The target is a DUF1902 domain-containing protein from Comamonadaceae.

Target sequence: MVNVIRPNFNRTPPFVAEVVFDAESGMWVASCDALCVATEAPSYEAVISRFWEVAPEIAAANGISFDENSRVEFRHIEDANTRKAL

Starting nanobody (numbered sequentially, like the target): QVQLVESGGGLVQAGGSLRLSCAASESIFSDYAIGWFRQAPGPEREFVATILSGSGRTYYRNSVKGRFTISRDNAKNTVYLQMNNMKPEDTAVYYCAAGKHFVSNPAGLWDYWGQGTQVTVSS

None of these binders has been made or tested, so every structure and binding effect here is a computed prediction.

Trial 1 makes the edits S55A and N105D. In CDR2, S55 rests against target D22 and hydrogen-bonds to target E40, while N105 in CDR3 hydrogen-bonds to target N62. The variant is predicted to bind more weakly than the starting design. It has no reliable modelled pose, but losing a hydroxyl beside E40 and adding a negative charge near an acidic target are both plausible costs.

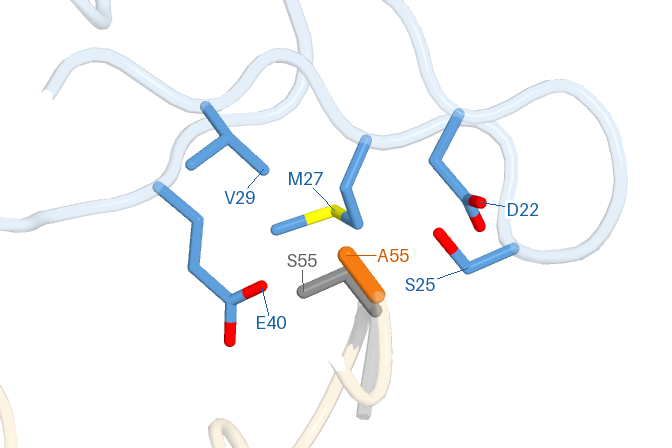
S55A with target D22, V29 and E40; close-ups show the old side chain in gray, the new one in orange and target residues in blue. Each close-up shows one of several predicted models, with close polar atoms joined by dashes; only those that persist from model to model count as bonds in the text.

Trial 2 tries L52H and H101V. L52 in CDR2 lies against target E40, and H101 in CDR3 against target V54. Predicted affinity falls sharply. The binder cannot be placed with confidence, so contacts cannot tell us which edit matters.

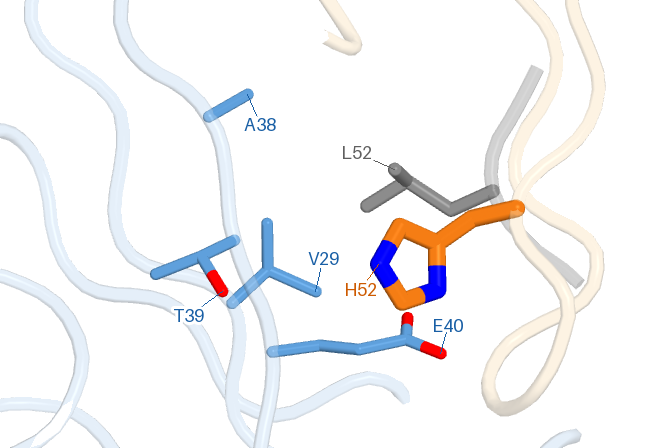
L52H with target A38, T39 and E40.

Trial 3 changes two CDR3 residues, K100Y and F102P, which only graze target R50 and A38, respectively. The calculation disfavors the pair. The pose is uncertain, though proline removes a backbone NH and could distort the loop.

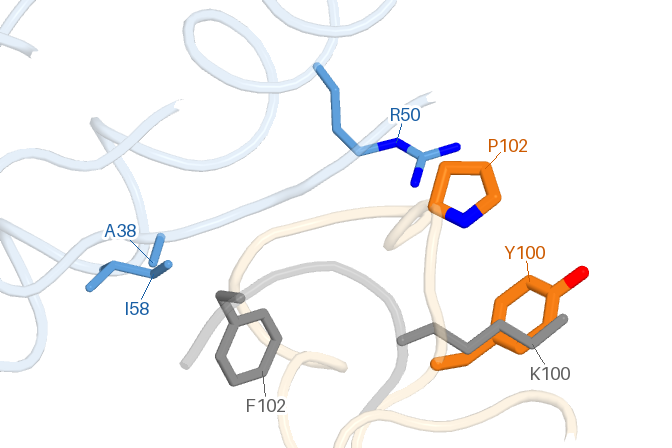
F102P and K100Y, laid onto the earlier pose, with target A38, R50 and I58.

Trial 4 combines F102I with N105F, replacing the ring that brushes target A38 and the amide that bonds to target N62. Computed binding goes down. Again there is no dependable pose, although phenylalanine could not keep that side-chain hydrogen bond. The starting design remains the running best.

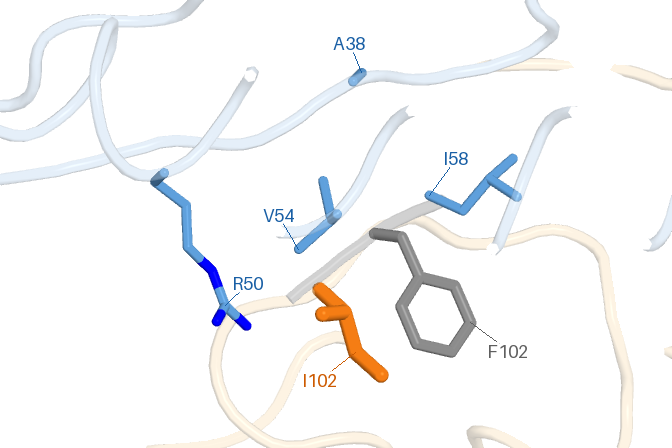
F102I with target A38, V54 and I58.

Trial 5 is the single edit P106N, at a CDR3 proline that leans on A61 in a target helix. This design is predicted to bind more tightly and becomes the running best. N106 hydrogen-bonds to the backbone of target A61 and to N62, which proline's hydrocarbon ring cannot do. Nearby, binder F102 gains contact with target V37, N105 settles against target C36, and V103 forms a backbone-to-backbone hydrogen bond with target A38. The new polar anchor probably helps seat the loop along that strand.

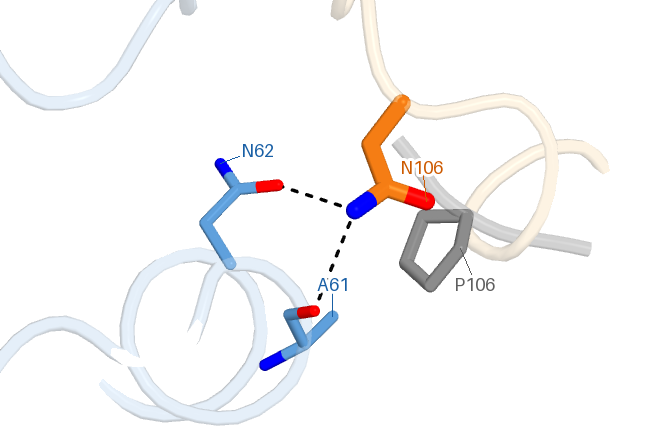
P106N with target A61 and N62.

Trial 6 introduces S104Y and N105V. S104 hydrogen-bonds to the backbone of target C36, and N105 touches the same residue. The edits are predicted to destabilize the complex substantially. The pose shifts, with Y104 against target V54 and V105 against I58 and A61, while binder H101 loses its backbone bond to target T39. The hydrophobic replacements seem to draw CDR3 off the strand and toward the helical surface.

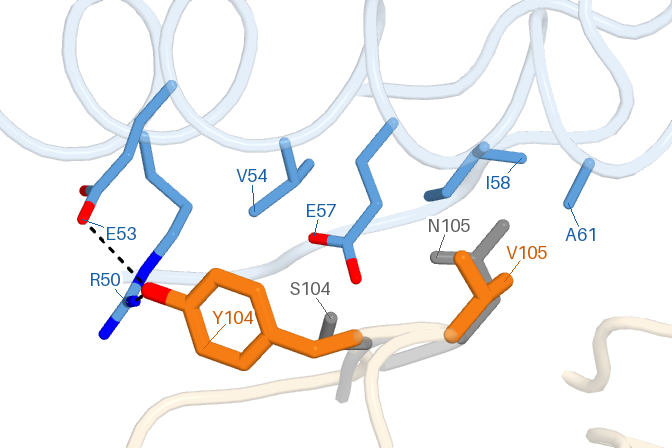
S104Y and N105V, with the old binder laid onto the new pose, beside target V54, I58 and A61.

Trial 7 pairs R57Y with V103T. R57 in CDR2 lies on target V29, and V103 touches target A38 as well as bonding to it through the backbone. Predicted affinity rises, and both edits join the running best. Y57 spreads across target V29, S31 and A38, and T103 keeps the backbone pairing while adding a side-chain hydrogen bond to the A38 backbone. Binder L52 gains target A38 and T39, though Y59 loses A38. A flat ring on the strands' face and a hydroxyl at their edge both make chemical sense, but their shares cannot be separated.

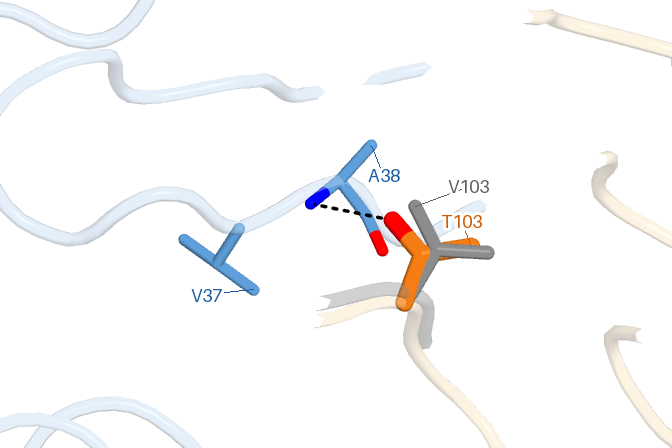
V103T with target V37 and A38.

Trial 8 tests K100R and T103V. K100 has no lasting contact with the target, whereas T103 bonds to target A38 through both backbone and side chain. Computed binding drops. R100 finds no steady partner either, and V103 keeps the backbone pairing but lacks the hydroxyl bond. The contacts of binder L52 with target A38 and F102 with target V37 also disappear. The missing hydroxyl is the likelier cause, although K100R may contribute.

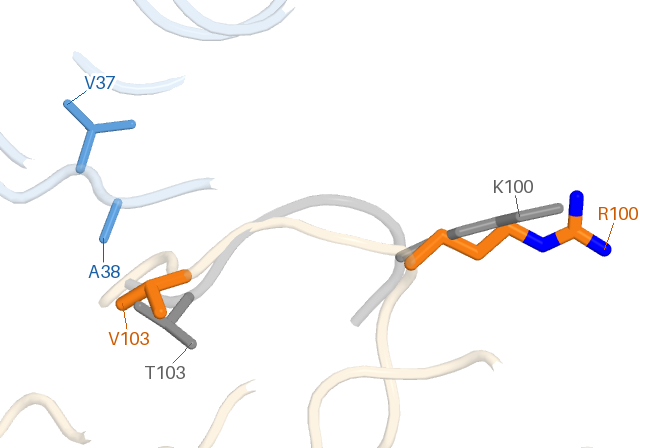
T103V and K100R with target V37 and A38.

Trial 9 makes T103K and S104Y. T103 holds the backbone of target A38, and S104 now only skims target C36. The variant is predicted to bind much more weakly. K103 forms a salt bridge with target E57 and touches I58, while Y104 covers target C36, V37 and A38. Position 103 no longer bonds to A38, which suggests that a salt bridge and extra packing are a poor exchange for pairing with the strand.

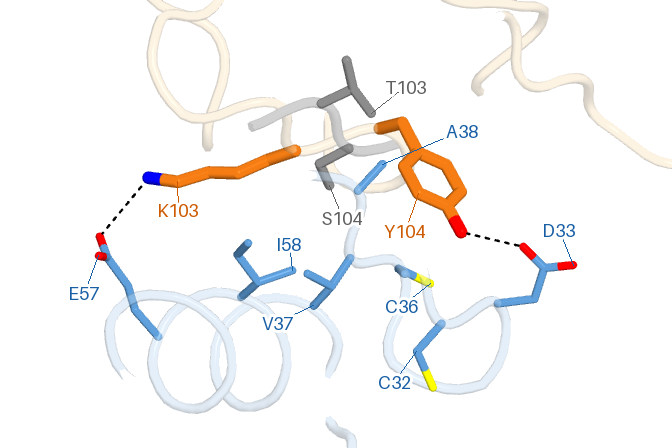
T103K and S104Y with target C36, A38, E57 and I58.

Trial 10 tries L52V and L109M. L52 spans target A38, T39 and E40, and L109 in CDR3 covers helical target residues E57, I58 and A61. The calculation strongly disfavors this combination. In a shifted pose, V52 reaches only E40, M109 loses A61, and binder S53 loses its backbone bond to E40. Valine is probably too short, and methionine may fit the helix less snugly.

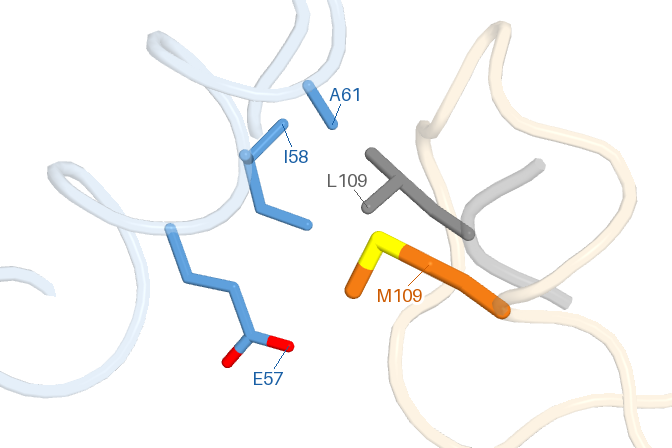
L109M with target E57, I58 and A61.

Trial 11 replaces the same leucines, one on target A38 to E40 and the other on the helix, with L52I and L109Y. Computed binding goes down steeply. Y109 keeps the helix contacts and adds a hydrogen bond to target E57, but I52 misses target T39 and binder S53 lets go of E40. Isoleucine is leucine's size but branches nearer the backbone, so shape may matter here, though the bulkier tyrosine could also be responsible.

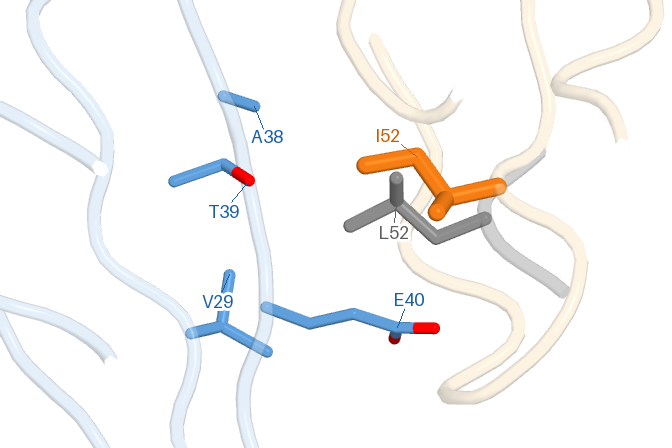
L52I with target A38, T39 and E40.

Trial 12 combines S55Y and L109V. S55 touches target D22 and bonds to E40, while L109 rests on target E57, I58 and A61. Predicted affinity falls. Y55 merely brushes S25 in a target loop, V109 retains only I58, and binder T103 loses its side-chain bond to target A38. Each edit gives up contacts, so both may cost something.

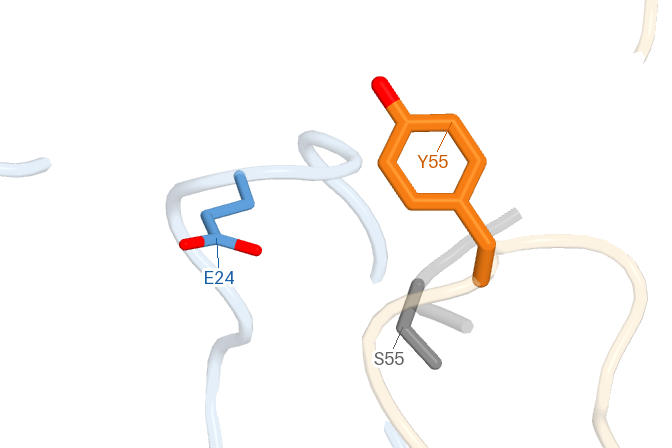
S55Y, with the old binder laid onto the new pose, beside target E24.

Trial 13 introduces L52K and N105Q, where L52 lies along target A38 to E40 and N105 sits against target C36. The pair is predicted to destabilize the complex severely. No trustworthy pose emerges to explain this, and there is no sign that lysine profits from the nearby acidic E40.

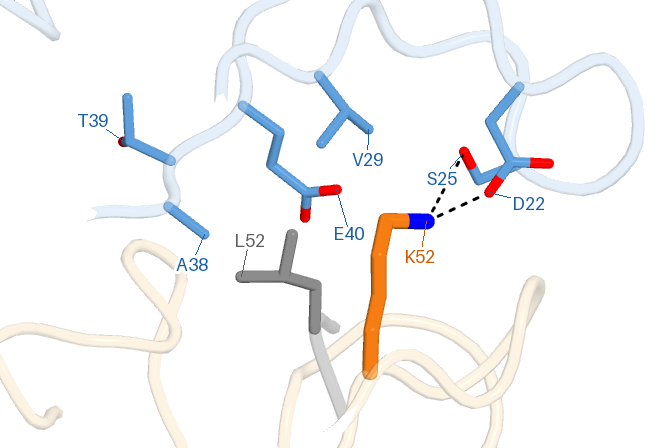
L52K with target D22, A38, T39 and E40.

Trial 14 takes S55Y alone, again replacing the serine that contacts target D22 and E40. It is predicted to bind far more weakly. The pose is uncertain, but this loss belongs to one edit. Together with the alanine variant, it suggests that the site wants a side chain that is both small and polar. The contacts do not explain why the loss was milder alongside L109V.

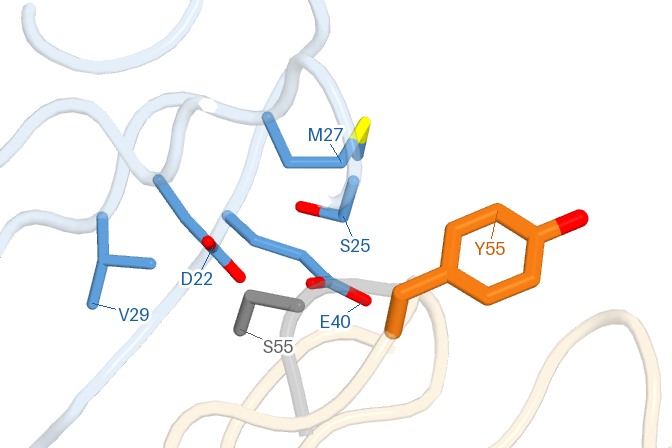
S55Y with target D22, S25 and E40.

Trial 15 makes N105S and N106S. N105 touches target C36, and N106 bonds to target N62 and the backbone of A61. Predicted affinity drops a long way. S105 keeps C36 and picks up a bond to N62, but S106 only rests against A61, and binder F102 loses target V37 and V54. Serine may be too short to reproduce the anchor at 106.

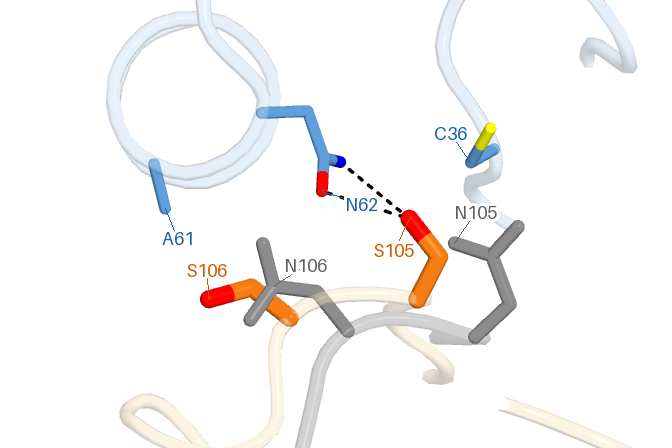
N105S and N106S with target C36, A61 and N62.

Trial 16 tests L52S and H101D. L52 covers target A38 to E40, while H101 lies against target R50 and bonds through its backbone to T39. Computed binding goes down heavily. S52 hydrogen-bonds to E40, but binder S53 loses its own bonds there, and D101 hardly reaches R50 despite the opposite charge. The smaller polar residues apparently cannot make up for the lost packing and strand bonds.

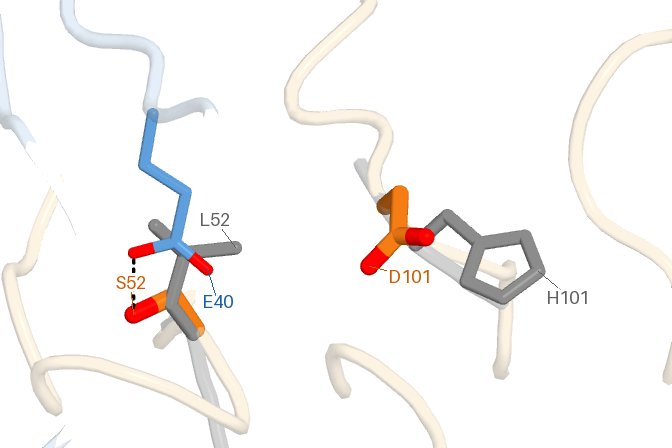
H101D and L52S, with the old binder laid onto the new pose, beside target E40.

Trial 17 changes S53G and G54H in CDR2. Both old residues bond to target E40 through their backbones, and S53 also uses its hydroxyl. The calculation favors the pair, which enters the running best. Both backbone bonds survive, and H54 adds a side-chain bond to E40 while nestling against it and target M27. Binder Y59 also gains contact with target C36. Histidine seems to take over the serine's role with more contact surface, and glycine may let the turn accommodate it, but neither edit was tried alone.

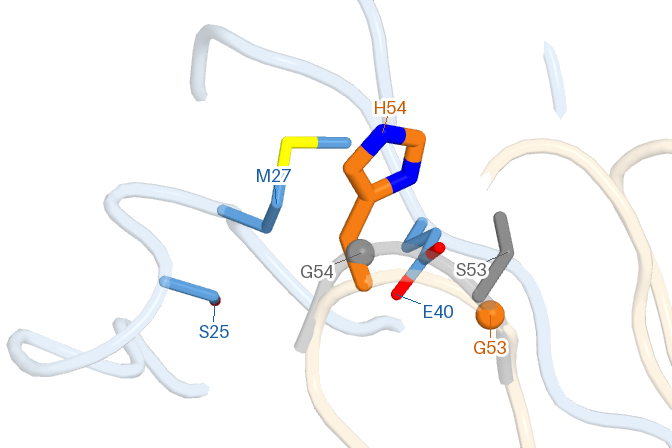
G54H and S53G with target S25, M27 and E40.

Trial 18 pairs Y59W with N106G. Y59 in CDR2 touches target C36, and N106 holds target A61 and N62. The variant is predicted to bind much more weakly. W59 still contacts just C36, while G106 scarcely meets the helix and binder F102 loses target V37. Losing the asparagine's hydrogen bonds is the likeliest reason, consistent with the proline and serine variants.

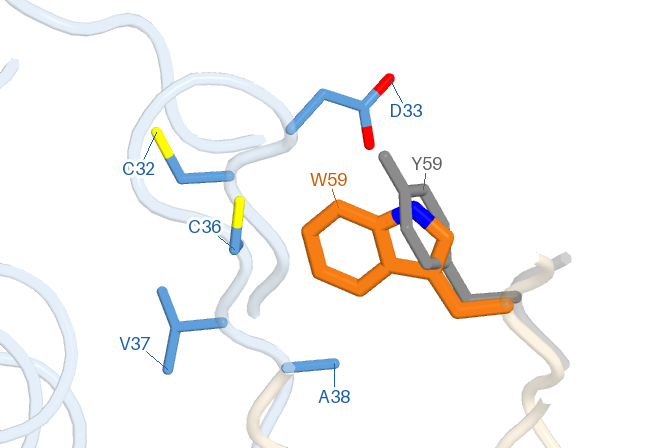
Y59W with target C32, C36 and A38.

The best design overall comes from trial 17 and carries S53G, G54H, R57Y, V103T and P106N. It is predicted to bind much more tightly than the start, with a confidently modelled interface.

Final sequence: QVQLVESGGGLVQAGGSLRLSCAASESIFSDYAIGWFRQAPGPEREFVATILGHSGYTYYRNSVKGRFTISRDNAKNTVYLQMNNMKPEDTAVYYCAAGKHFTSNNAGLWDYWGQGTQVTVSS

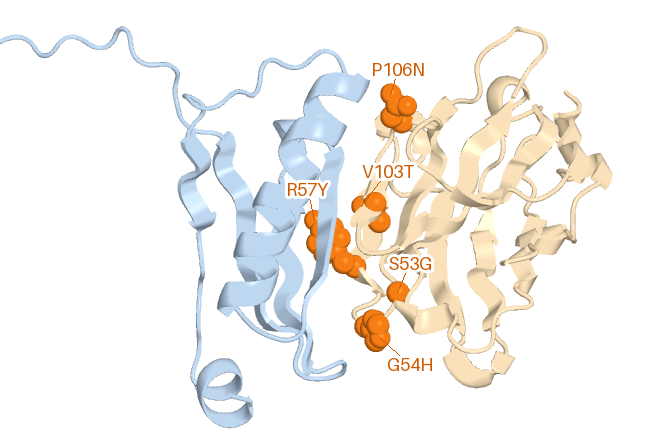
The whole final complex, with the target pale blue, the binder pale orange and side chains that differ from the start as orange spheres.

On the target's strands, the predictions favor surrounding E40 with hydrogen bonds, from the binder's backbone at 53 to 55 and the side chains of H54 and S55. They favor leucine at binder position 52 across target A38 to E40, and tyrosine at 57 over target V29, S31 and A38. CDR3 does best running along the strand edge, with H101 bonded to target T39 and a threonine at 103 holding the backbone of A38.

On the helical side, the predictions favor asparagine at 106 for target A61 and N62, the clearest gain from a single edit, with N105 beside it. Binder F102 bridges target V37 and T39 to V54 and I58, and L109 covers target E57, I58 and A61.

The calculations argue against tyrosine at 55 and, with less certainty because the edits came in pairs, against replacing either leucine, putting a bulky ring at 104 or shrinking 106. Above all, they disfavor designs that gain a salt bridge or hydrophobic contact while giving up hydrogen bonds to the target's strand.